The target is a chemotaxis protein from Cereibacter, possibly a single domain of it: MTAQDEMALREVLMRLATRLDRLAAVSLAIEDAVGRNIARAGALGRDAETLQKLDDLVQSLAGLGAYAAALADRVDAHQVIDTRDAKKVVQQRSLLGTLTDIEHDDVDSGIADFF

The starting antibody Fv, with heavy (HC) and light (LC) chains each numbered sequentially: VH: EVQLVQSGAEVKKPGASVKVSCKASGYTISDFALYWVRQAPGQGLEWIGEIASFFDTTNFNEKFKSRATLTVDTSTSTAYLELSSLRSEDTAVYYCARGYGADYWGQGTLVTVSS VL: DIQMTQSPSSLSASVGDRVTITCKASQNILYRLAWFQQKPGKAPKGLIRSATTLASGVPSRFSGSGSGTDFTLTISSLQPEDFATYYCQQPLLPPLTFGQGTKVEIK

All structures and outcomes here are computational: a prediction, not an assay, decides each verdict.

Step 1. For LC Y31L+R32T+L92D, binding probably deteriorates. In the starting design, LC Y31 in CDR-L1 hydrogen-bonds to target E31 and the L51 backbone, LC R32 forms a salt bridge with target D32, and LC L92 in CDR-L3 covers target G35, A39 and L44. The variant cannot be placed reliably, plausibly because it removes those polar groups and brings a charge to a nonpolar patch.

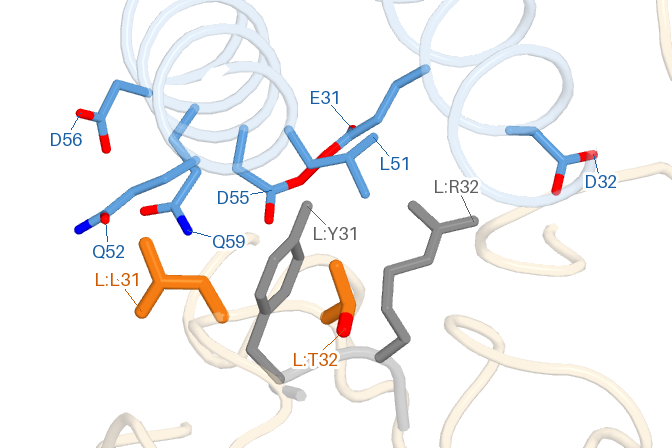
LC Y31L+R32T near target E31, D32, L51 and D55, with old side chains gray, new ones orange and target residues blue. Throughout, dashed lines are the polar contacts of just the one model drawn; the text counts only contacts that most of the models share.

Step 2. With HC G99D, binding is expected to increase over the starting design. The CDR-H3 glycine only grazes target L28, while the aspartate sits near the similarly charged target D32, which does not explain a gain. Elsewhere, LC L93 picks up target R40, so the benefit may be indirect. This variant becomes the incumbent, the design that further mutations build on.

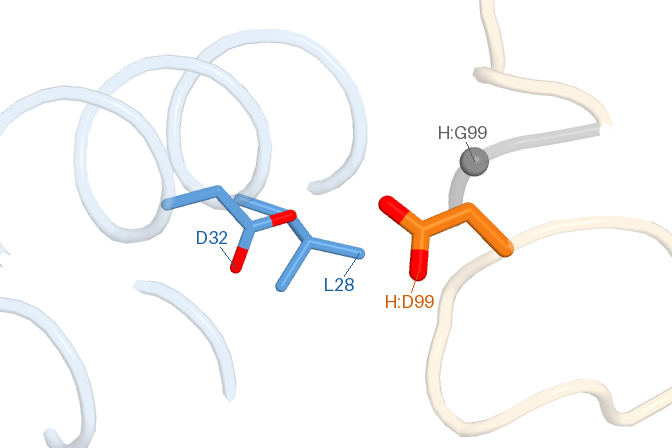
HC G99D beside target L28 and D32.

Step 3. Binding-wise, HC F55Y+Y100F is predicted to be severely impaired. In the incumbent, HC F55 in CDR-H2 rests on target A29 and I30, and HC Y100 in CDR-H3 on target L28, V58 and A62. No dependable pose emerges for the variant. Either adding a hydroxyl at a nonpolar contact or removing one from CDR-H3 could be responsible.

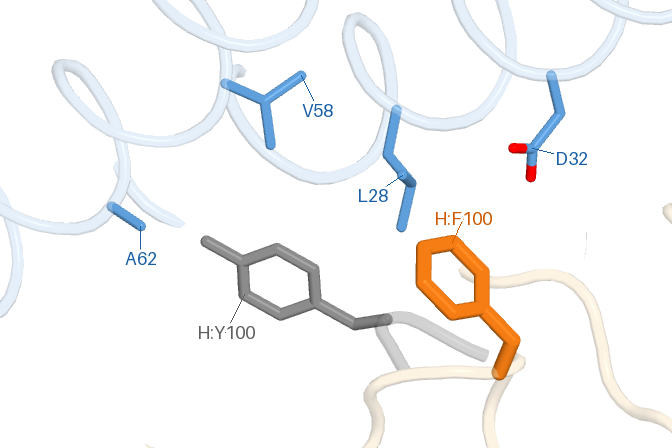
HC Y100F laid onto the earlier design's pose, with target L28, V58 and A62.

Step 4. The sequence containing HC D31F + LC R32K+T53N is predicted to bind more tightly. In CDR-H1, HC F31 trades a salt bridge with target R22 for packing against R22 and F114. LC K32 keeps the arginine's salt bridges to target E31 and D32, and LC N53 in CDR-L2 touches target Q59 where threonine made a hydrogen bond. HC T28 and S30 also gain hydrogen bonds to target R22 and D108, respectively. The aromatic packing may help, but no mutation is isolated. All three carry forward.

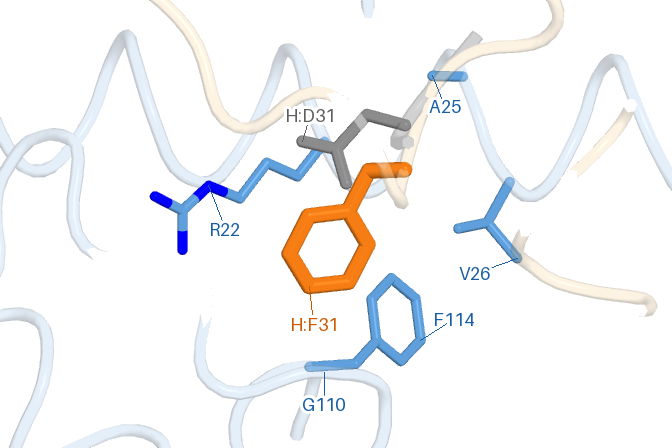
HC D31F with target R22, V26 and F114.

Step 5. The short version for LC P91S+L96H: better predicted binding. Both CDR-L3 positions lose a marginal contact with target R36, and LC S91 only brushes target D32. The gains lie elsewhere: HC F32 adds target D21 and R22, and HC F55 adds target V26. The pair may subtly change how the Fv sits, and both mutations join the incumbent.

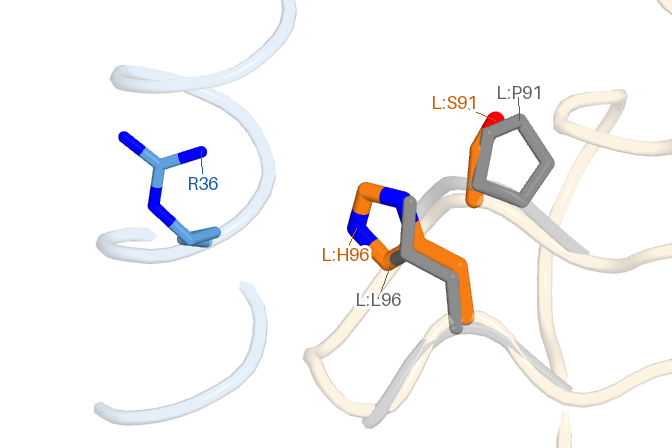
LC P91S+L96H near target R36.

Step 6. For LC L92G, predicted binding deteriorates sharply. Leucine covers target G35, A39 and L44, whereas glycine scarcely reaches target R36. The binder shifts and loses the salt bridge from HC E50 to target R36. As a lone mutation, this suggests that the leucine is a hydrophobic anchor, though added loop flexibility may also count.

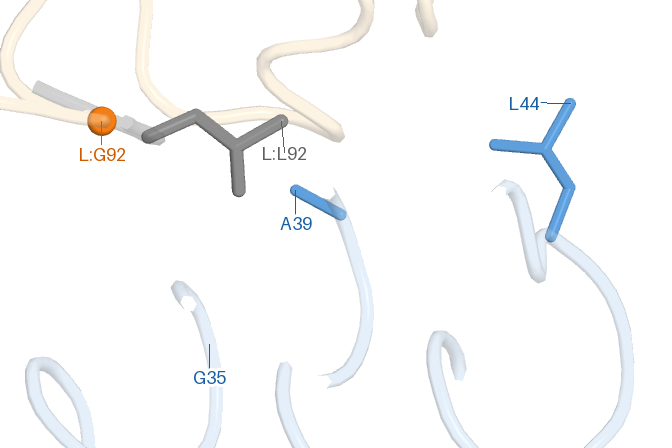
LC L92G with target G35, A39 and L44.

Step 7. With HC Y100M + LC Y31A, binding is expected to fall far below the incumbent's. HC Y100 hydrogen-bonds to target D21 and lies along A24, A25, L28 and A62; in the altered pose, methionine meets target V58, Q59 and A62. LC A31 keeps only target Q52, giving up the tyrosine's hydrogen bonds. Neither replacement offers a broad ring with a polar tip, which may explain the loss.

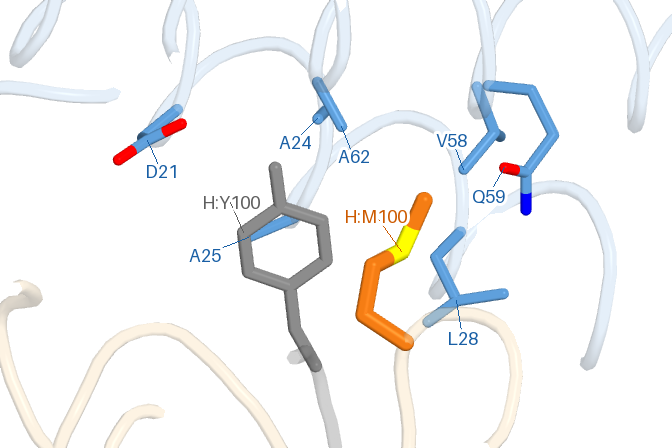
HC Y100M among target D21, L28, V58, Q59 and A62.

Step 8. In binding terms, HC F31H+F54H + LC Y31R is modelled as badly impaired. The incumbent's two phenylalanines share target F114, with HC F31 also against target R22 and D113 and HC F54 against target V26. The variant has no trustworthy placement. Smaller, more polar histidines may weaken this cluster, and arginine may not reproduce the fit of LC Y31, despite the nearby target acids.

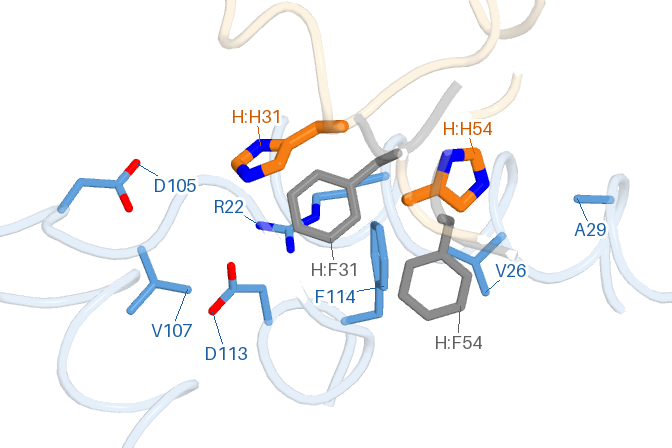
HC F31H+F54H with target R22, V26, D113 and F114.

Step 9. The sequence containing LC R49N is predicted to bind about as tightly as the incumbent. This framework arginine pairs with target D55 in the starting design but has no stable partner by now. Asparagine adds a hydrogen bond to target Q59 while HC F32 loses target D21, possibly an even trade. The mutation is not kept.

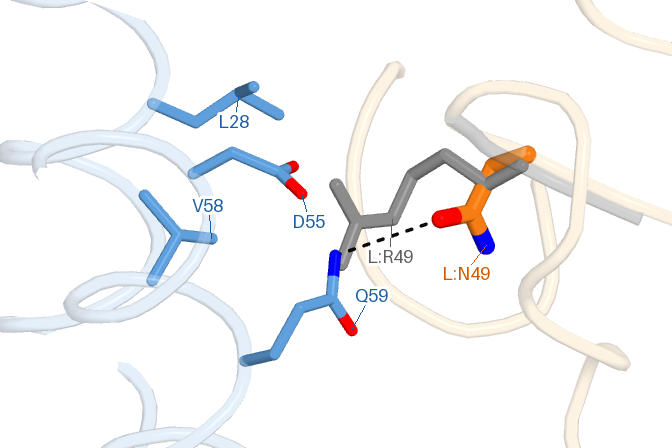
LC R49N near target D55 and Q59.

Step 10. In short, for HC F54M+F55M: worse predicted binding. HC M54 retains target V26 and F114, while HC M55 keeps target A29 but exchanges V26 and I30 for I111. The polar links from HC T28 to target R22 and HC E50 to target R36 disappear. Flexible methionines may brace CDR-H2 less well than phenyl rings.

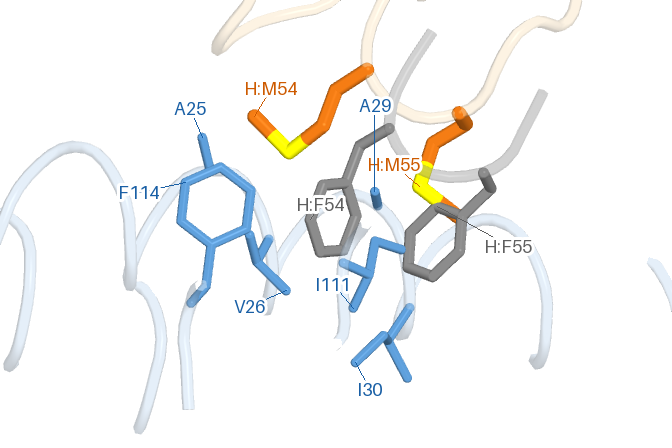
HC F54M+F55M with target V26, A29, I30, I111 and F114.

Step 11. For HC Y100R + LC L30W+L93M, modelled binding deteriorates greatly. HC R100 abandons target D21, A24 and A25 for salt bridges with E31, D32 and D55. LC W30 spreads beyond target L44 and A48 to G35, I38 and L51, and LC M93 loses target A39. The binder moves, shedding contacts with target R22 and R36, and the new interactions apparently cannot compensate.

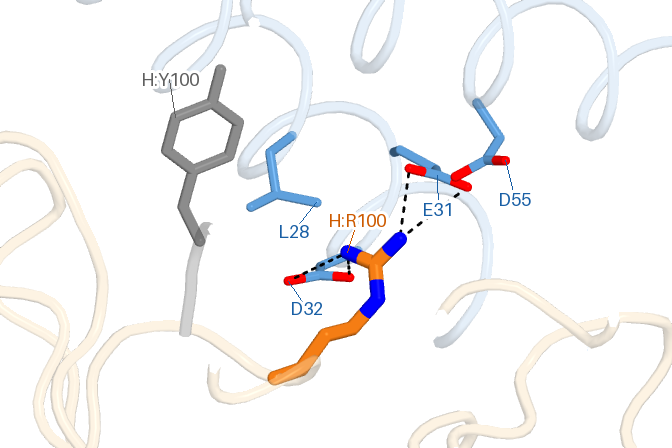
HC Y100R with target L28, E31, D32 and D55, the old binder laid onto the new pose.

Step 12. With HC F54I+F55W, binding is expected to decrease. HC I54 adds target A29 and I111, while HC W55 hydrogen-bonds to the target A29 backbone and reaches A33 but leaves V26. Meanwhile HC T28 and F32 lose their hold on target R22, suggesting that reshaping CDR-H2 comes at the expense of CDR-H1.

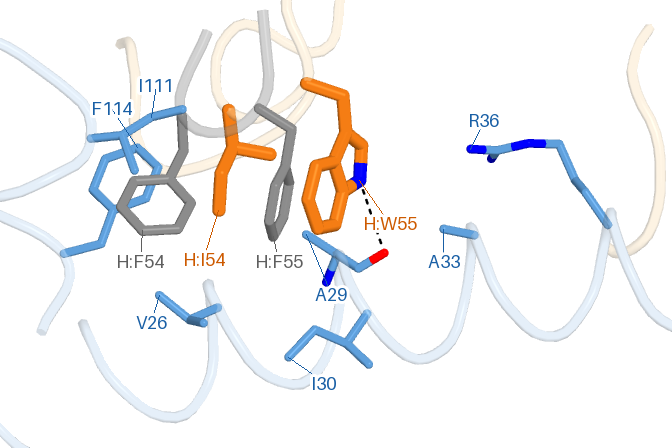
HC F54I+F55W with target V26, A29, A33 and I111.

Step 13. Binding-wise, LC L30N+S50L+S91T is predicted to be heavily impaired. In the incumbent, LC L30 sits against target L44 and A48, LC S50 hydrogen-bonds to target D55, and LC S91 makes little contact. The variant's pose is unresolved, but the chemistry looks mismatched twice: an amide facing a hydrophobic patch and a leucine facing an acid.

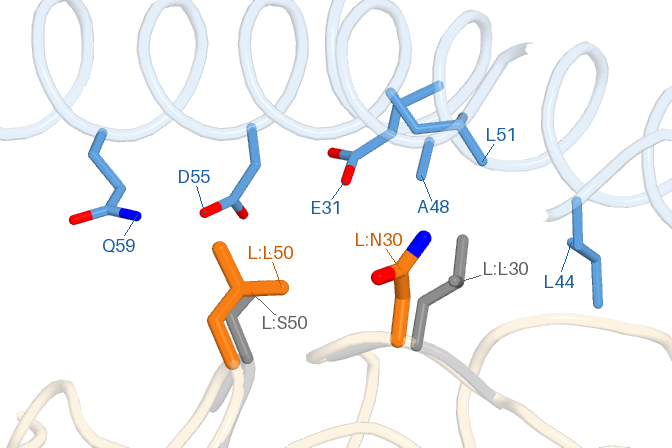
LC L30N+S50L laid onto the earlier design's pose, with target L44, A48 and D55.

Step 14. The sequence containing HC Y27M+N59W + LC L93W is computed to bind much more loosely. HC position 27 has no lasting contact either way. HC W59 leans on target R36, which asparagine hardly reached, and LC W93 leaves target R36 and R40 to sit on A39 and L44. HC F32 and F55 both lose contacts, perhaps because the bulky indoles disturb the fit.

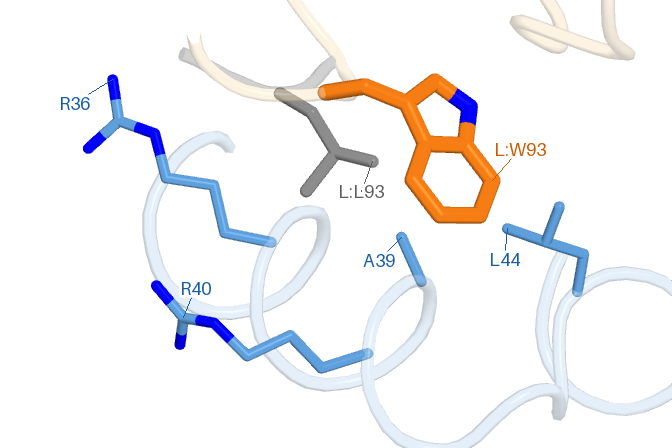
LC L93W with target R36, A39, R40 and L44.

Step 15. The short version for HC Y27I+T28I + LC K32H: much worse predicted binding. HC I27 stays off the target, and HC I28 touches target R22 without threonine's hydrogen bond. LC H32, shorter than lysine and mostly neutral, loses the salt bridges to target E31 and D32. These polar losses are a plausible cause, though their shares are unknown.

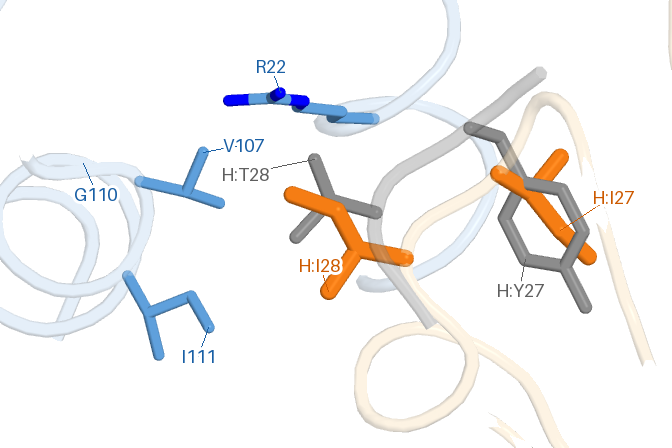
HC Y27I+T28I near target R22 and V107.

Step 16. For HC Y27I + LC N53T, binding is predicted to deteriorate. The restored LC T53 keeps the hydrogen bond to target Q59, and HC position 27 again has no stable partner, so direct contacts do not explain the result. HC F32 loses target D21, R22 and A25, hinting that HC Y27 supports the shape of CDR-H1. A new salt bridge from HC R98 to target D21 is apparently not enough.

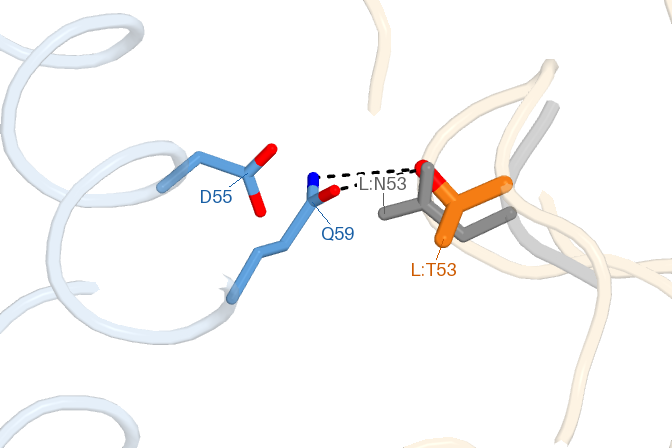
LC N53T with target D55 and Q59.

Step 17. With HC F31H+F54P + LC N53T, binding is expected to drop relative to the incumbent. HC H31 hydrogen-bonds to target R22 but gives up D113 and F114, HC P54 trades target V26 for A29, and LC T53 holds target Q59. Thinner aromatic packing around target F114 may be the cost.

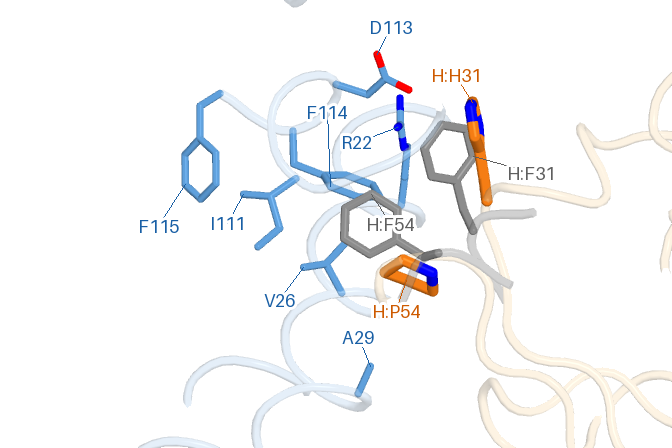
HC F31H+F54P with target R22, V26, A29, D113 and F114.

Step 18. In binding terms, HC F31Q+L93F on HC and LC respectively, that is HC F31Q + LC L93F, is modelled as impaired. LC F93 keeps leucine's partners, target R36, A39 and R40. HC Q31 hydrogen-bonds to target R22 but leaves D113 and F114 for T18 and D21 as the binder repositions. Again, a hydrogen bond seems a poor substitute for the phenyl ring, although the LC mutation may contribute.

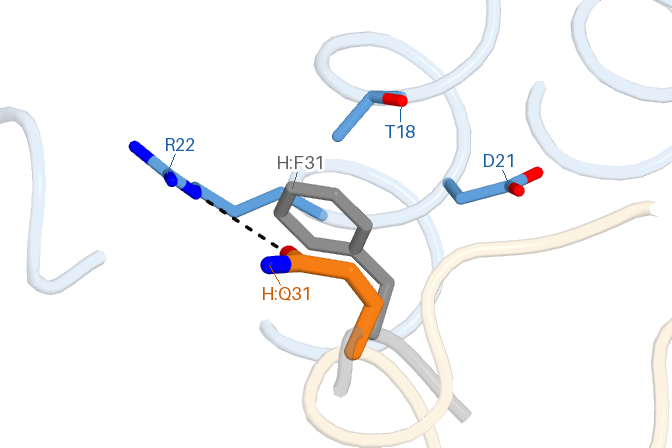
HC F31Q with target T18, D21 and R22, the old binder laid onto the new pose.

The best design is the incumbent from step 5, carrying HC D31F+G99D + LC R32K+T53N+P91S+L96H. It is predicted to bind far better than the start, with moderate confidence in the modelled interface.

Its sequence: VH: EVQLVQSGAEVKKPGASVKVSCKASGYTISFFALYWVRQAPGQGLEWIGEIASFFDTTNFNEKFKSRATLTVDTSTSTAYLELSSLRSEDTAVYYCARDYGADYWGQGTLVTVSS VL: DIQMTQSPSSLSASVGDRVTITCKASQNILYKLAWFQQKPGKAPKGLIRSATNLASGVPSRFSGSGSGTDFTLTISSLQPEDFATYYCQQSLLPPHTFGQGTKVEIK

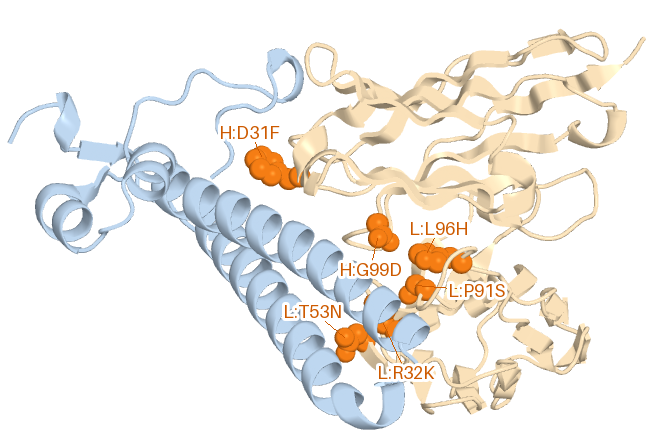
The final complex, with the target pale blue, the binder pale orange and side chains that differ from the start as orange spheres.

The predictions favor an aromatic HC surface: phenylalanines at 31, 32, 54 and 55 over target R22, A25, V26, A29, I30 and F114, and tyrosine at 100 reaching target D21 and L28. On the LC, they favor leucines at 30, 92 and 93 around target A39, R40, L44 and A48, with Y31 and a positive side chain at 32 facing target E31 and D32. Polar links complete the interface: HC T28 to target R22, HC E50 to target R36, LC S50 to target D55 and LC N53 to target Q59. Single mutations support LC L92 and HC D99 and suggest tolerance at LC 49; the other preferences are inferred from combined mutations or modelled contacts.

The predictions disfavor stripping hydrophobic anchors or making them polar, replacing the interface tyrosines, adding tryptophans at the positions tried, and variants that alter HC Y27 despite its lack of steady target contact. Extra local contacts tend not to pay when the existing hold on target R22 and R36 loosens.